The target is ApaG, a protein from Burkholderiales; the sequence shown may be one domain of it.

Target sequence: MQSPAFDIHVQTAYLADQSAPEREIFAFSYTITIVNCGDAPAQLIARHWKIEDERGPQDEVRGLGVVGQQPLLRPGERFEYSSGCRLRSDTGSMEGSYRFVTEAGEAFDVPVPRFVMHAAQSGGHRVLH

Starting nanobody, numbered sequentially along the chain: QVQLQESGGGLVQPGGSLRLSCAASGRTFRNYEMGWFRQAPGKGREFVASISARGLAWDYTDSVKGRFTISRDNAKNTMYLQMNNLKPEDTATYYCARMEFRRRKGLITPYIHWGQGTQVTVSS

Folding the sequences together gives this model.
């Protein structure tokens, strides 16, 4: 069992230039860093996201890889990527998991604990108007 | 069996814009993540963008961020790619893709349905 051997770090940002609050469009980016802290290589093959805002569940994503890639992460290696989502409220959250496969073909999931996205909490990016 | 048909390709000058459409057959379009891939002559097919089934989450390859916008209209079974500020390196055949997973004997494997492709040429 190797699921505890991965570290997941998440940073979020509000994308003011892709948002239109008067039309209930609030766009966010999330930047995820995935680090193999274990002793064996594993390949990321899929992602699962549950996306919610104050109105409740808004989307569920089951996708192939991340940003079109299925990175193979050897011990100590990391992969970082940014993606985006749209909510109808200025606050929401995401949680989910990544599916990995070992060299032996054994699949396991690495959980991503719920993280919050809020328009007033952008990580140093601009807030327009 | 799903069928995907792209349209909207063409010849455009650098800096120009095009909007690609992908029409999908069947009643389950809204259940699937959709994407755009492209293939330049002599190169492999590369990821461009994807969008979640409900249209609320997206991904882009780095070279198109800020220039391309993926969207979908589930009532019309259609996905779009708005391409702005086009560059010669964007020249390729663009493919619509429906991304899904199949379960077989307890295993979940990725599966991609491809469209026919539409040519985009960016040339001065």
């Amino acid at each position: 069992m190797q699921s505890p051997a991965f570290d997941i770090h998440v940073q979020t940002a509000y994308l003011a230039d892709q948002s239109a609050p008067e039309r209930e469009i609030f766009a966010f980016s999330y930047t995820i860093t995935i680090v193999n802290c274990g002793d064996a290589p594993a390949q990321l093959i899929a992602r699962h996201w549950k996306i919610e805002d104050e109105r409740g569940p808004q989307d569920e994503v089951r996708g192939l890889g991340v940003v079109g890639q299925q990175p193979l992460l050897r011990p100590g290696e990391r992969f970082e990527y940014s993606s985006g989502c749209r909510l109808r409220s200025d606050t929401g959250s995401m949680e989910g998991s990544y599916r990995f496969v070992t060299e032996a073909g054994e699949a396991f999931d690495v959980p991503v604990p719920r993280f919050v996205m809020h328009a007033a909490q952008s990580g140093g990016h601009r807030v327009l108007h | 069996q799903v069928q995907l048909q792209e349209s909207g390709g063409g010849l455009v000058q650098p800096g120009g814009s095009l909007r690609l459409s992908c029409a999908a057959s069947g009643r389950t379009f809204r259940n699937y993540e959709m994407g755009w891939f492209r293939q330049a002559p002599g190169k492999g097919r590369e990821f461009v963008a994807s969008i979640s089934a409900r249209g609320l989450a997206w991904d882009y390859t780095d070279s198109v961020k800020g220039r391309f916008t993926i969207s979908r209209d589930n009532a019309k079974n259609t996905m779009y790619l708005q391409m702005n500020n086009l560059k010669p390196e964007d020249t390729a055949t663009y493919y619509c893709a429906r991304m899904e997973f199949r379960r077989r004997k307890g295993l979940i494997t990725p599966y991609i349905h491809w469209g026919q492709g539409t040519q985009v040429t960016v040339s001065s």

Both the structures and the binding outcomes below come from structure prediction; nothing here was measured.

## Candidate 1: positions 101 and 110

The first candidate carried two CDR3 mutations, phenylalanine 101 to isoleucine and proline 110 to leucine. It ranked far worse than the parent, the starting design, which was kept. Phe101 had packed against the target's Ala46, Gly63 and Leu64; Ile101 kept only Gly63. Leu110 still packed on Leu64, as Pro110 had, while the side chain of Glu33 lost its hydrogen bond to the backbone of Leu64. The smaller, non-aromatic side chain at 101 probably covered less of this surface, though the pair was never split.

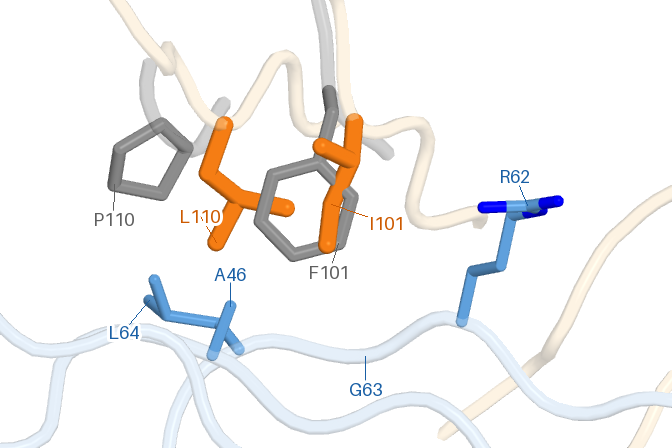
Close-up of phenylalanine 101 to isoleucine and proline 110 to leucine, with old side chains in gray, new ones in orange and the target's Ala46, Arg62, Gly63 and Leu64 in blue. Only one of the repeated predictions is pictured each time, with dashes for its possible hydrogen bonds; some don't hold up in repeat predictions, and the text doesn't count them.

## Candidate 2: positions 50 and 59

Next came two CDR2 mutations, serine 50 to tryptophan and aspartate 59 to alanine. Together they were predicted to be severely damaging, and the parent stayed. Ser50 had only grazed the target's Arg47. Asp59 had done much more: a salt bridge with Arg47, a hydrogen bond to Ser83 and packing on Val67. Neither new residue was placed confidently, so there were no new contacts to read. Alanine can offer Arg47 neither charge nor a hydrogen bond, which may explain part of the loss; the bulk of Trp50 may explain the rest.

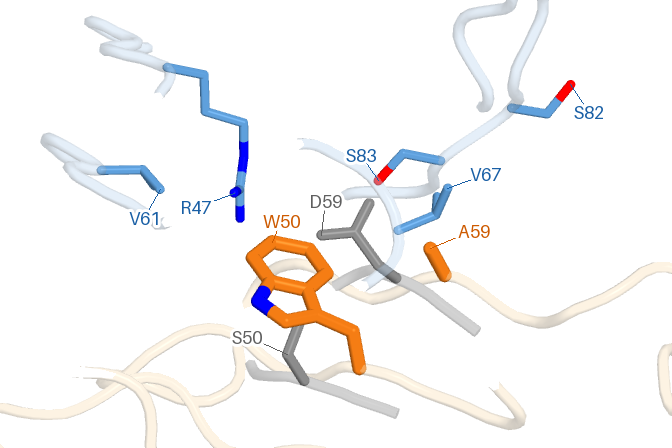
Close-up of serine 50 to tryptophan and aspartate 59 to alanine, with the target's Arg47, Val61, Val67, Ser82 and Ser83.

## Candidate 3: positions 50 and 108

This candidate combined serine 50 to asparagine in CDR2 with isoleucine 108 to leucine in CDR3. It ranked about level with the parent, which was retained. Asn50 touched Arg47 as lightly as Ser50 had. Ile108 had brushed the target's Arg99, and Leu108 brushed Arg62 as well. The side chain of the framework residue Lys65 lost its hydrogen bond to the backbone of Ser82. Both mutated positions had made only slight contact, which is consistent with the small effect.

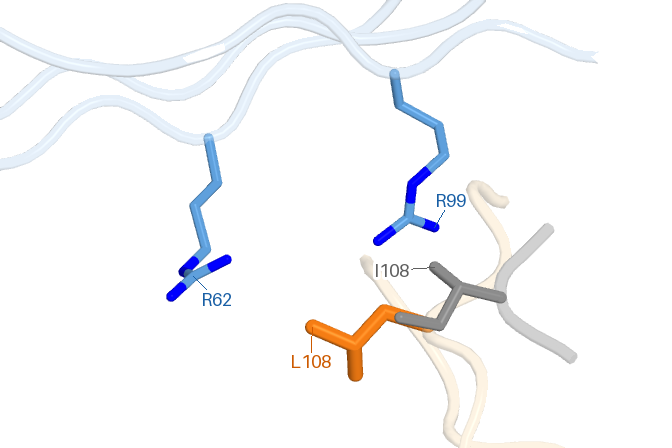
Close-up of isoleucine 108 to leucine, with the target's Arg62 and Arg99.

## Candidate 4: positions 54 and 57

Two more CDR2 residues changed here: arginine 54 to threonine and alanine 57 to methionine. The pair was predicted to be tolerated, with no clear gain, so the parent did not change. The side chain of Arg54 had hydrogen-bonded to the backbone of the target's Gln58 and packed on Asp59; Thr54 hydrogen-bonded to Asp59 and still packed there. Ala57 had made only light contacts, whereas Met57 packed on Tyr30, Trp49, Ile51, Val61 and Met94. Glu33 again lost its bond to the backbone of Leu64. The new nonpolar packing may have been offset by losses elsewhere, but the contacts don't settle it.

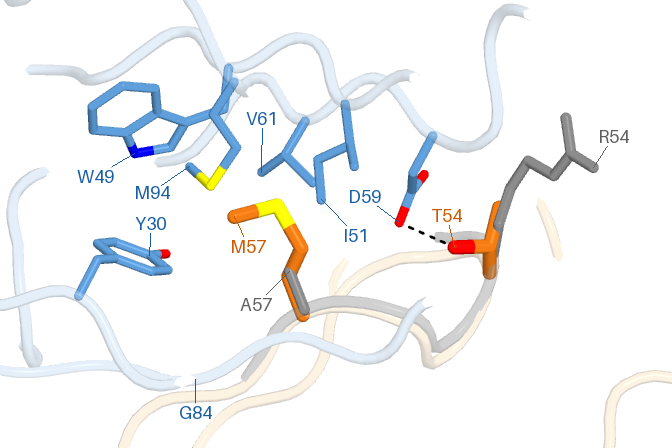
Close-up of arginine 54 to threonine and alanine 57 to methionine, with the target's Tyr30, Trp49, Ile51, Asp59, Val61, Gly84 and Met94.

## Candidate 5: positions 33 and 56

Here glutamate 33 in CDR1 became leucine, and leucine 56 in CDR2 became methionine. The candidate was predicted to bind better than the parent and replaced it. Glu33 had formed a salt bridge with the target's Arg47 and a hydrogen bond to the backbone of Leu64. Leu33 gave up both for light contact with Arg47, Val61, Arg62 and Gly63. Met56 kept its predecessor's packing on Gln58 and Asp59 and its backbone hydrogen bonds to Asp59 and Arg86, and added packing on Leu87. The backbones of Arg54 and Gly55 also gained hydrogen bonds to Asp59. More nonpolar contact probably helped, but the share due to each mutation is unknown.

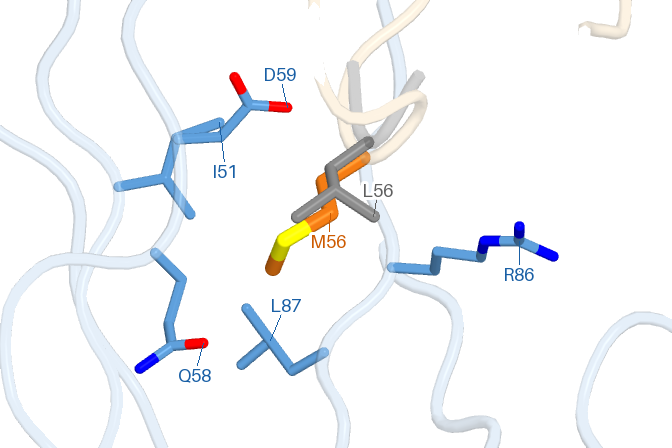
Close-up of leucine 56 to methionine, with the target's Ile51, Gln58, Asp59, Arg86 and Leu87.

## Candidate 6: positions 57 and 110

Built on the new parent, this candidate changed alanine 57 to lysine in CDR2 and proline 110 to glutamate in CDR3. It ranked far worse and was dropped. On paper Lys57 gained a good deal: hydrogen bonds to the target's Tyr30 and Ser83, and packing on Tyr30, Ile51, Val61, Gly84 and Met94. Glu110 still packed on Leu64. The contact list therefore doesn't explain the drop. One possibility is the cost of placing charged side chains against largely nonpolar neighbors.

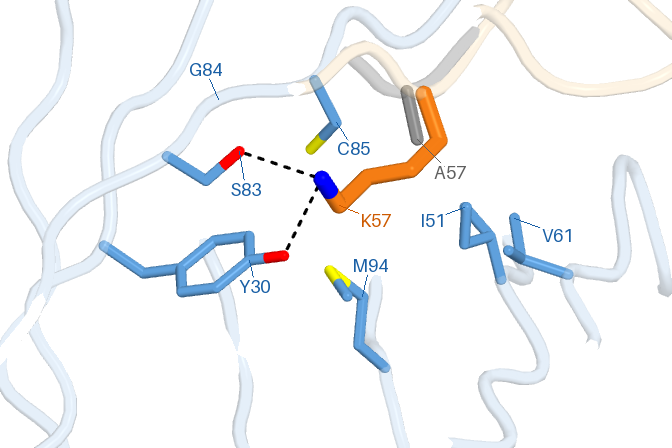
Close-up of alanine 57 to lysine, with the target's Tyr30, Ile51, Val61, Ser83, Gly84, Cys85 and Met94.

## Candidate 7: positions 50 and 54

Serine 50 to glycine was paired with arginine 54 to threonine, both in CDR2. The prediction was strongly harmful, and the parent stood. Gly50 made no lasting contact with the target. Thr54 hydrogen-bonded to Asp59 and packed on it, but the backbone hydrogen bonds from residues 54, 55 and 56 to Asp59 disappeared, as did Met56's packing there. That thinning around Asp59 may account for the result. The same threonine had been tolerated alongside Met57 in an earlier parent, so it cannot be blamed alone.

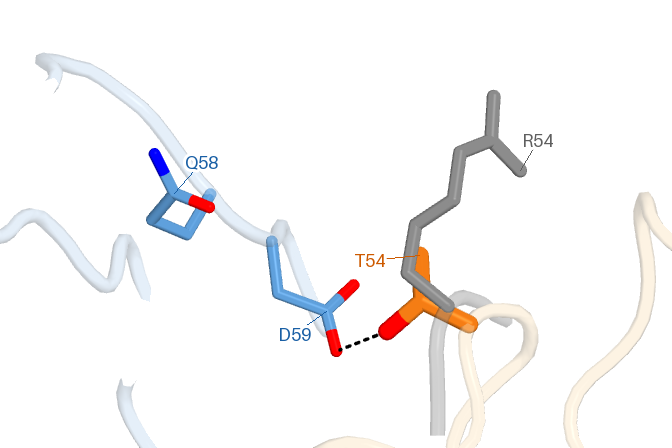
Close-up of arginine 54 to threonine, with the target's Gln58 and Asp59.

## Candidate 8: positions 53 and 59

This candidate carried alanine 53 to proline and aspartate 59 to glutamine, again in CDR2. The two were predicted to be harmless together, and the parent was kept. Pro53 added only a light touch on the target's Val61 to those Ala53 already made with Asp59 and Glu60. Gln59 lost the salt bridge but hydrogen-bonded to Arg47, Ser83 and the backbone of Val67, and packed on Arg47, Val67 and Ser83. A polar, uncharged side chain apparently could stand in for aspartate here.

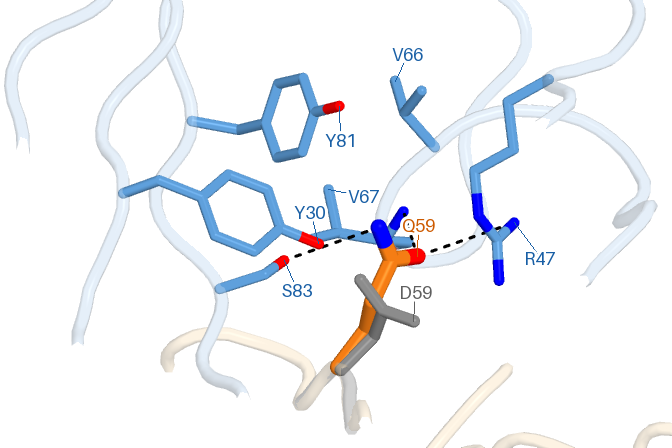
Close-up of aspartate 59 to glutamine, with the target's Tyr30, Arg47, Val66, Val67, Tyr81 and Ser83.

## Candidate 9: positions 53 and 101

The mutations were alanine 53 to glutamine in CDR2 and phenylalanine 101 to serine in CDR3. This candidate ranked far below the parent, which remained in place. In this parent Phe101 packed on the target's Arg62, Gly63 and Leu64; Ser101 merely grazed Leu64. Gln53 reached slightly further than Ala53, but only in passing contacts. The likeliest reason is the loss of a large aromatic surface at 101, although Gln53 was not tested separately.

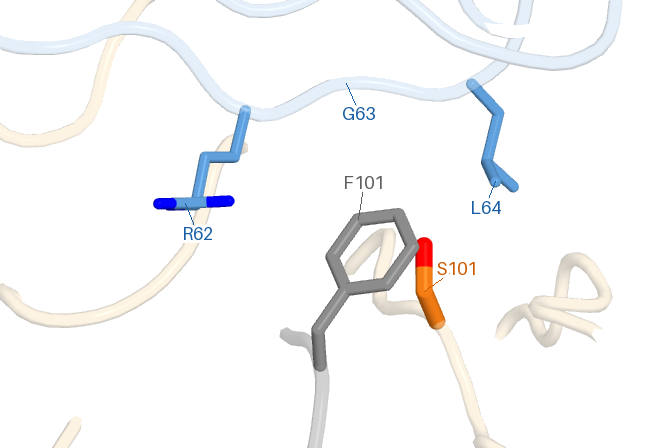
Close-up of phenylalanine 101 to serine, with the target's Arg62, Gly63 and Leu64.

## Candidate 10: positions 59 and 101

Here aspartate 59 became arginine in CDR2 and phenylalanine 101 became glycine in CDR3. The combination was predicted to be very damaging, leaving the parent unchanged. Neither replacement was modelled with confidence, so only the parent's contacts can be discussed: Asp59 with Arg47 and Ser83, Phe101 with Arg62, Gly63 and Leu64. A positive charge facing the target's positive Arg47 is a plausible cause, and removing the aromatic ring is another.

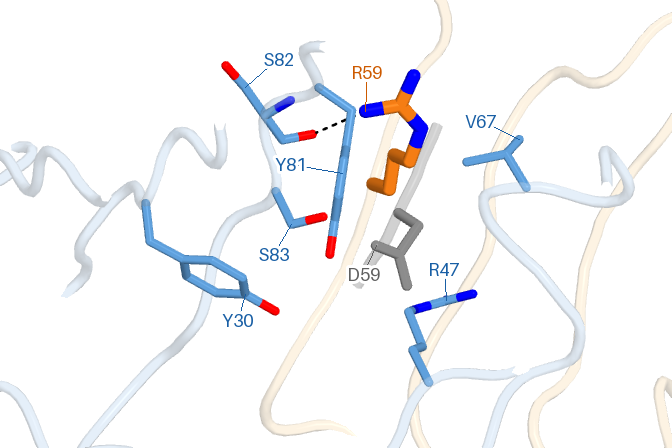
Close-up of aspartate 59 to arginine, with the target's Tyr30, Arg47, Val67, Tyr81, Ser82 and Ser83.

## Candidate 11: positions 33 and 101

Leucine 33 to serine in CDR1 joined phenylalanine 101 to tyrosine in CDR3. The candidate was predicted to bind much worse, and the parent held. Ser33 hydrogen-bonded to the backbone of the target's Arg62. Tyr101 packed on Arg62 and hydrogen-bonded to the backbone of Gly63, but no longer packed on Gly63 or Leu64; the binder's Ile112 now packed on Leu64 instead. Both mutations added polarity where the parent had nonpolar side chains, which may be why new hydrogen bonds did not rescue the ranking.

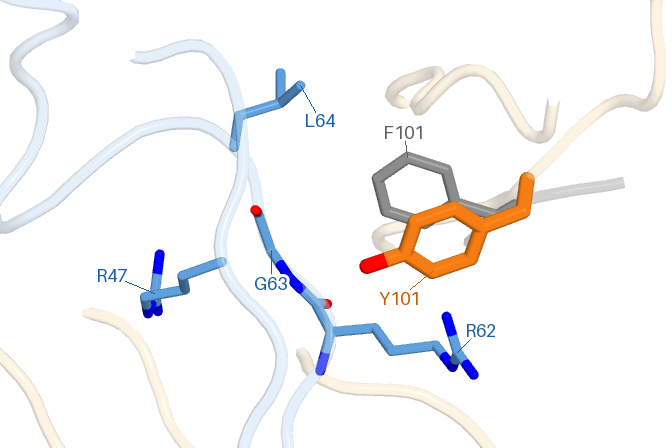
Close-up of phenylalanine 101 to tyrosine, with the target's Arg47, Arg62, Gly63 and Leu64.

## Candidate 12: positions 52 and 53

Two small, neighboring CDR2 residues changed: serine 52 to threonine and alanine 53 to serine. Modest as they look, they ranked far worse than the parent, which was kept. Ser52 had hydrogen-bonded to the target's Asp59, and Ala53 had lightly touched Asp59 and Glu60. Neither new residue had a reliable modelled position. Threonine keeps the hydroxyl group, so lost polarity is no explanation; its extra bulk might matter, but the contacts leave the cause open.

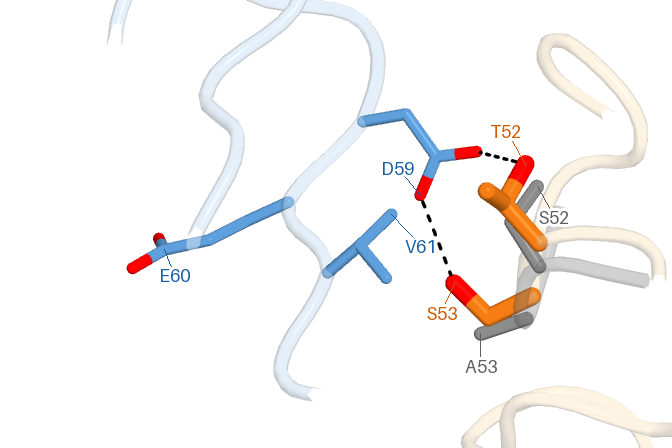
Close-up of serine 52 to threonine and alanine 53 to serine, with the target's Asp59, Glu60 and Val61.

## Candidate 13: positions 52 and 54

This CDR2 pair was serine 52 to leucine and arginine 54 to asparagine. It was predicted to be highly harmful, so the parent carried on. Ser52's hydrogen bond to the target's Asp59 was at stake, along with Arg54's backbone hydrogen bond to Asp59 and its packing there. The model gave no dependable placement for either replacement. Leucine cannot form the side-chain hydrogen bond that serine made, a likely contributor, but Asn54 may have contributed too.

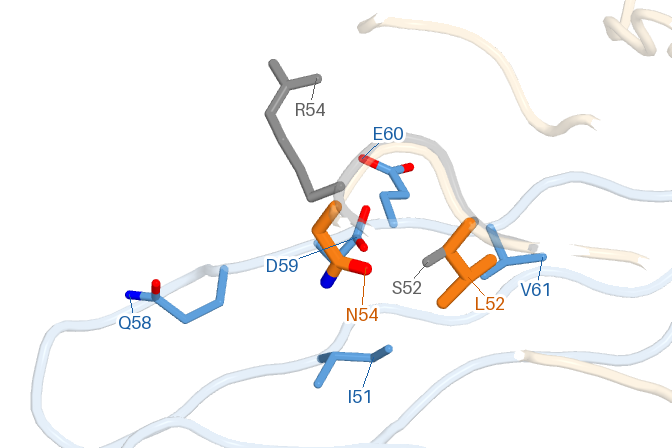
Close-up of serine 52 to leucine and arginine 54 to asparagine, the variant laid onto the earlier design's pose, with the target's Ile51, Gln58, Asp59, Glu60 and Val61.

## Candidate 14: positions 57 and 108

Alanine 57 to methionine in CDR2 was combined with isoleucine 108 to leucine in CDR3. This candidate ranked better and became the new parent. Met57 replaced light contacts with packing on the target's Trp49, Ile51, Asp59, Glu60, Val61 and Met94. Leu108 packed on Arg62, where Ile108 had no stable contact. Nearby, Leu33 now packed on Val61 and Met56 on Ile51. A larger nonpolar side chain at 57 probably suited this mostly nonpolar patch, though Leu108 shares any credit.

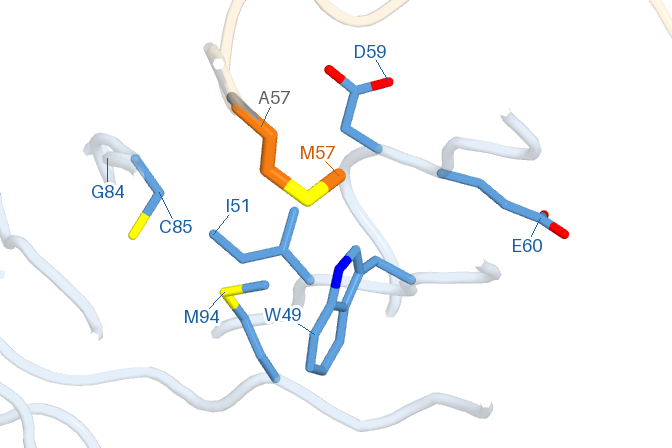
Close-up of alanine 57 to methionine, with the target's Trp49, Ile51, Asp59, Glu60, Gly84, Cys85 and Met94.

## Candidate 15: positions 53 and 108

The mutations were alanine 53 to glycine in CDR2 and leucine 108 to asparagine in CDR3. Their predicted effect was neutral, and the parent was retained. Gly53 kept a faint contact with the target's Asp59 and lost the one with Glu60. Asn108 only skimmed Arg62, on which Leu108 had packed. These were small losses at the margin, in keeping with the unchanged ranking.

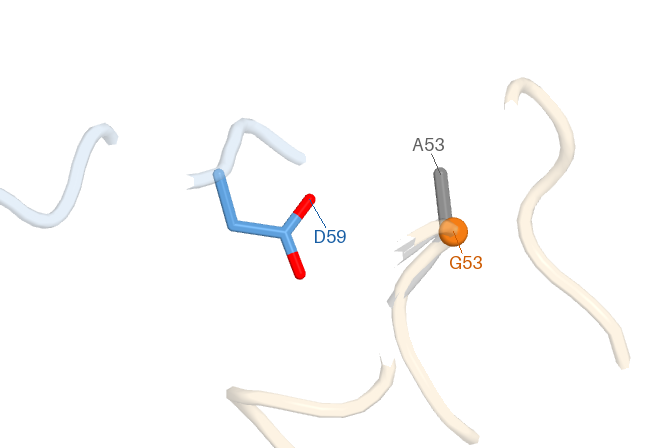
Close-up of alanine 53 to glycine, with the target's Asp59.

## Candidate 16: positions 108 and 112

Two CDR3 residues changed: leucine 108 to aspartate and isoleucine 112 to valine. The candidate was predicted to be tolerated, ranking level with the parent, which stayed. Asp108 exchanged packing on the target's Arg62 for salt bridges with Arg62 and Arg99. Val112 lost the light touch that Ile112 had made on Leu64. The opposite charge plausibly compensated for the lost nonpolar contact, without a net gain.

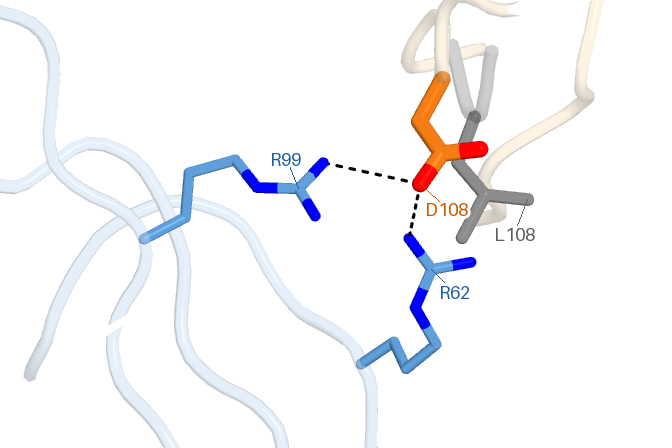
Close-up of leucine 108 to aspartate, with the target's Arg62 and Arg99.

## Candidate 17: positions 33 and 57

Leucine 33 to lysine in CDR1 accompanied methionine 57 to leucine in CDR2. This candidate ranked far worse, and the parent was kept. Leu33 had packed on the target's Val61, and Met57 on Trp49, Ile51, Asp59, Glu60, Val61 and Met94. Neither replacement was confidently positioned. A positive charge at 33, near the target's Arg47 and Arg62, is the more obvious suspect, since leucine at 57 remains nonpolar; the pair does not prove it.

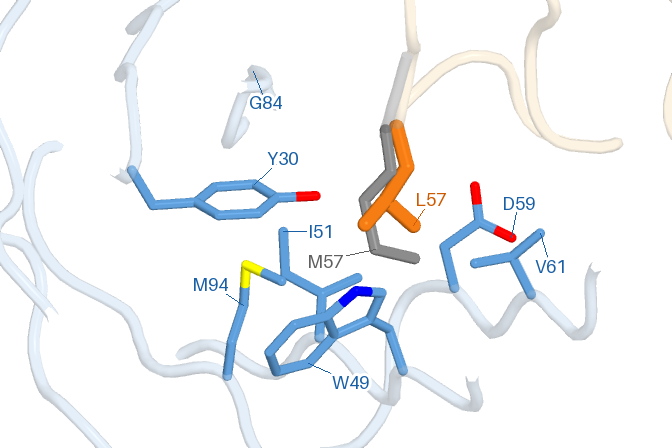
Close-up of methionine 57 to leucine, with the target's Tyr30, Trp49, Ile51, Asp59, Val61, Gly84 and Met94.

## The final design

The overall best was candidate 14, which ranked far better than the starting design. It carried four mutations: glutamate 33 to leucine, leucine 56 to methionine, alanine 57 to methionine and isoleucine 108 to leucine.

Final nanobody sequence: QVQLQESGGGLVQPGGSLRLSCAASGRTFRNYLMGWFRQAPGKGREFVASISARGMMWDYTDSVKGRFTISRDNAKNTMYLQMNNLKPEDTATYYCARMEFRRRKGLLTPYIHWGQGTQVTVSS

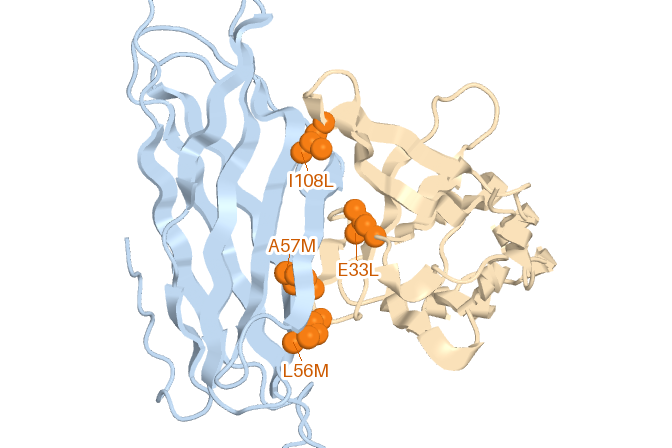
The whole final complex, with the target in pale blue, the binder in pale orange and the side chains that differ from the start as orange spheres.

## What this target wants from a binder

The predictions favor a nonpolar CDR2 center: methionine at 56 and 57, against the target's Ile51, Val61, Leu87 and Met94. Lysine at 57 came with a large loss, and so did leucine, each beside another mutation. At 33, leucine is favored near Val61; the serine and lysine candidates both fell sharply.

Around this center, polar contacts matter. Position 59 seems to need a side chain that can bond to Arg47 and Ser83: aspartate or glutamine served, while alanine and arginine appeared in failing pairs. Serine is the safest choice at 52, facing Asp59. Arginine is the cautious choice at 54, because threonine's results depended on its partner and asparagine was tried only in a poor pair.

In CDR3, the predictions favor phenylalanine at 101, over Arg62, Gly63 and Leu64. Isoleucine, serine, glycine and tyrosine all came with large losses, though never alone. Proline at 110 is best left in place, with the same caveat.

Positions 53 and 108 look more forgiving. Proline and glycine at 53 were tolerated in their pairs, and 108 accepted leucine, asparagine or aspartate. Position 50 is less clear: asparagine was tolerated, but tryptophan and glycine sat in poor pairs. The general caution is to avoid positive charge near Arg47 and not to count new hydrogen bonds as gains when they replace well-matched nonpolar contact.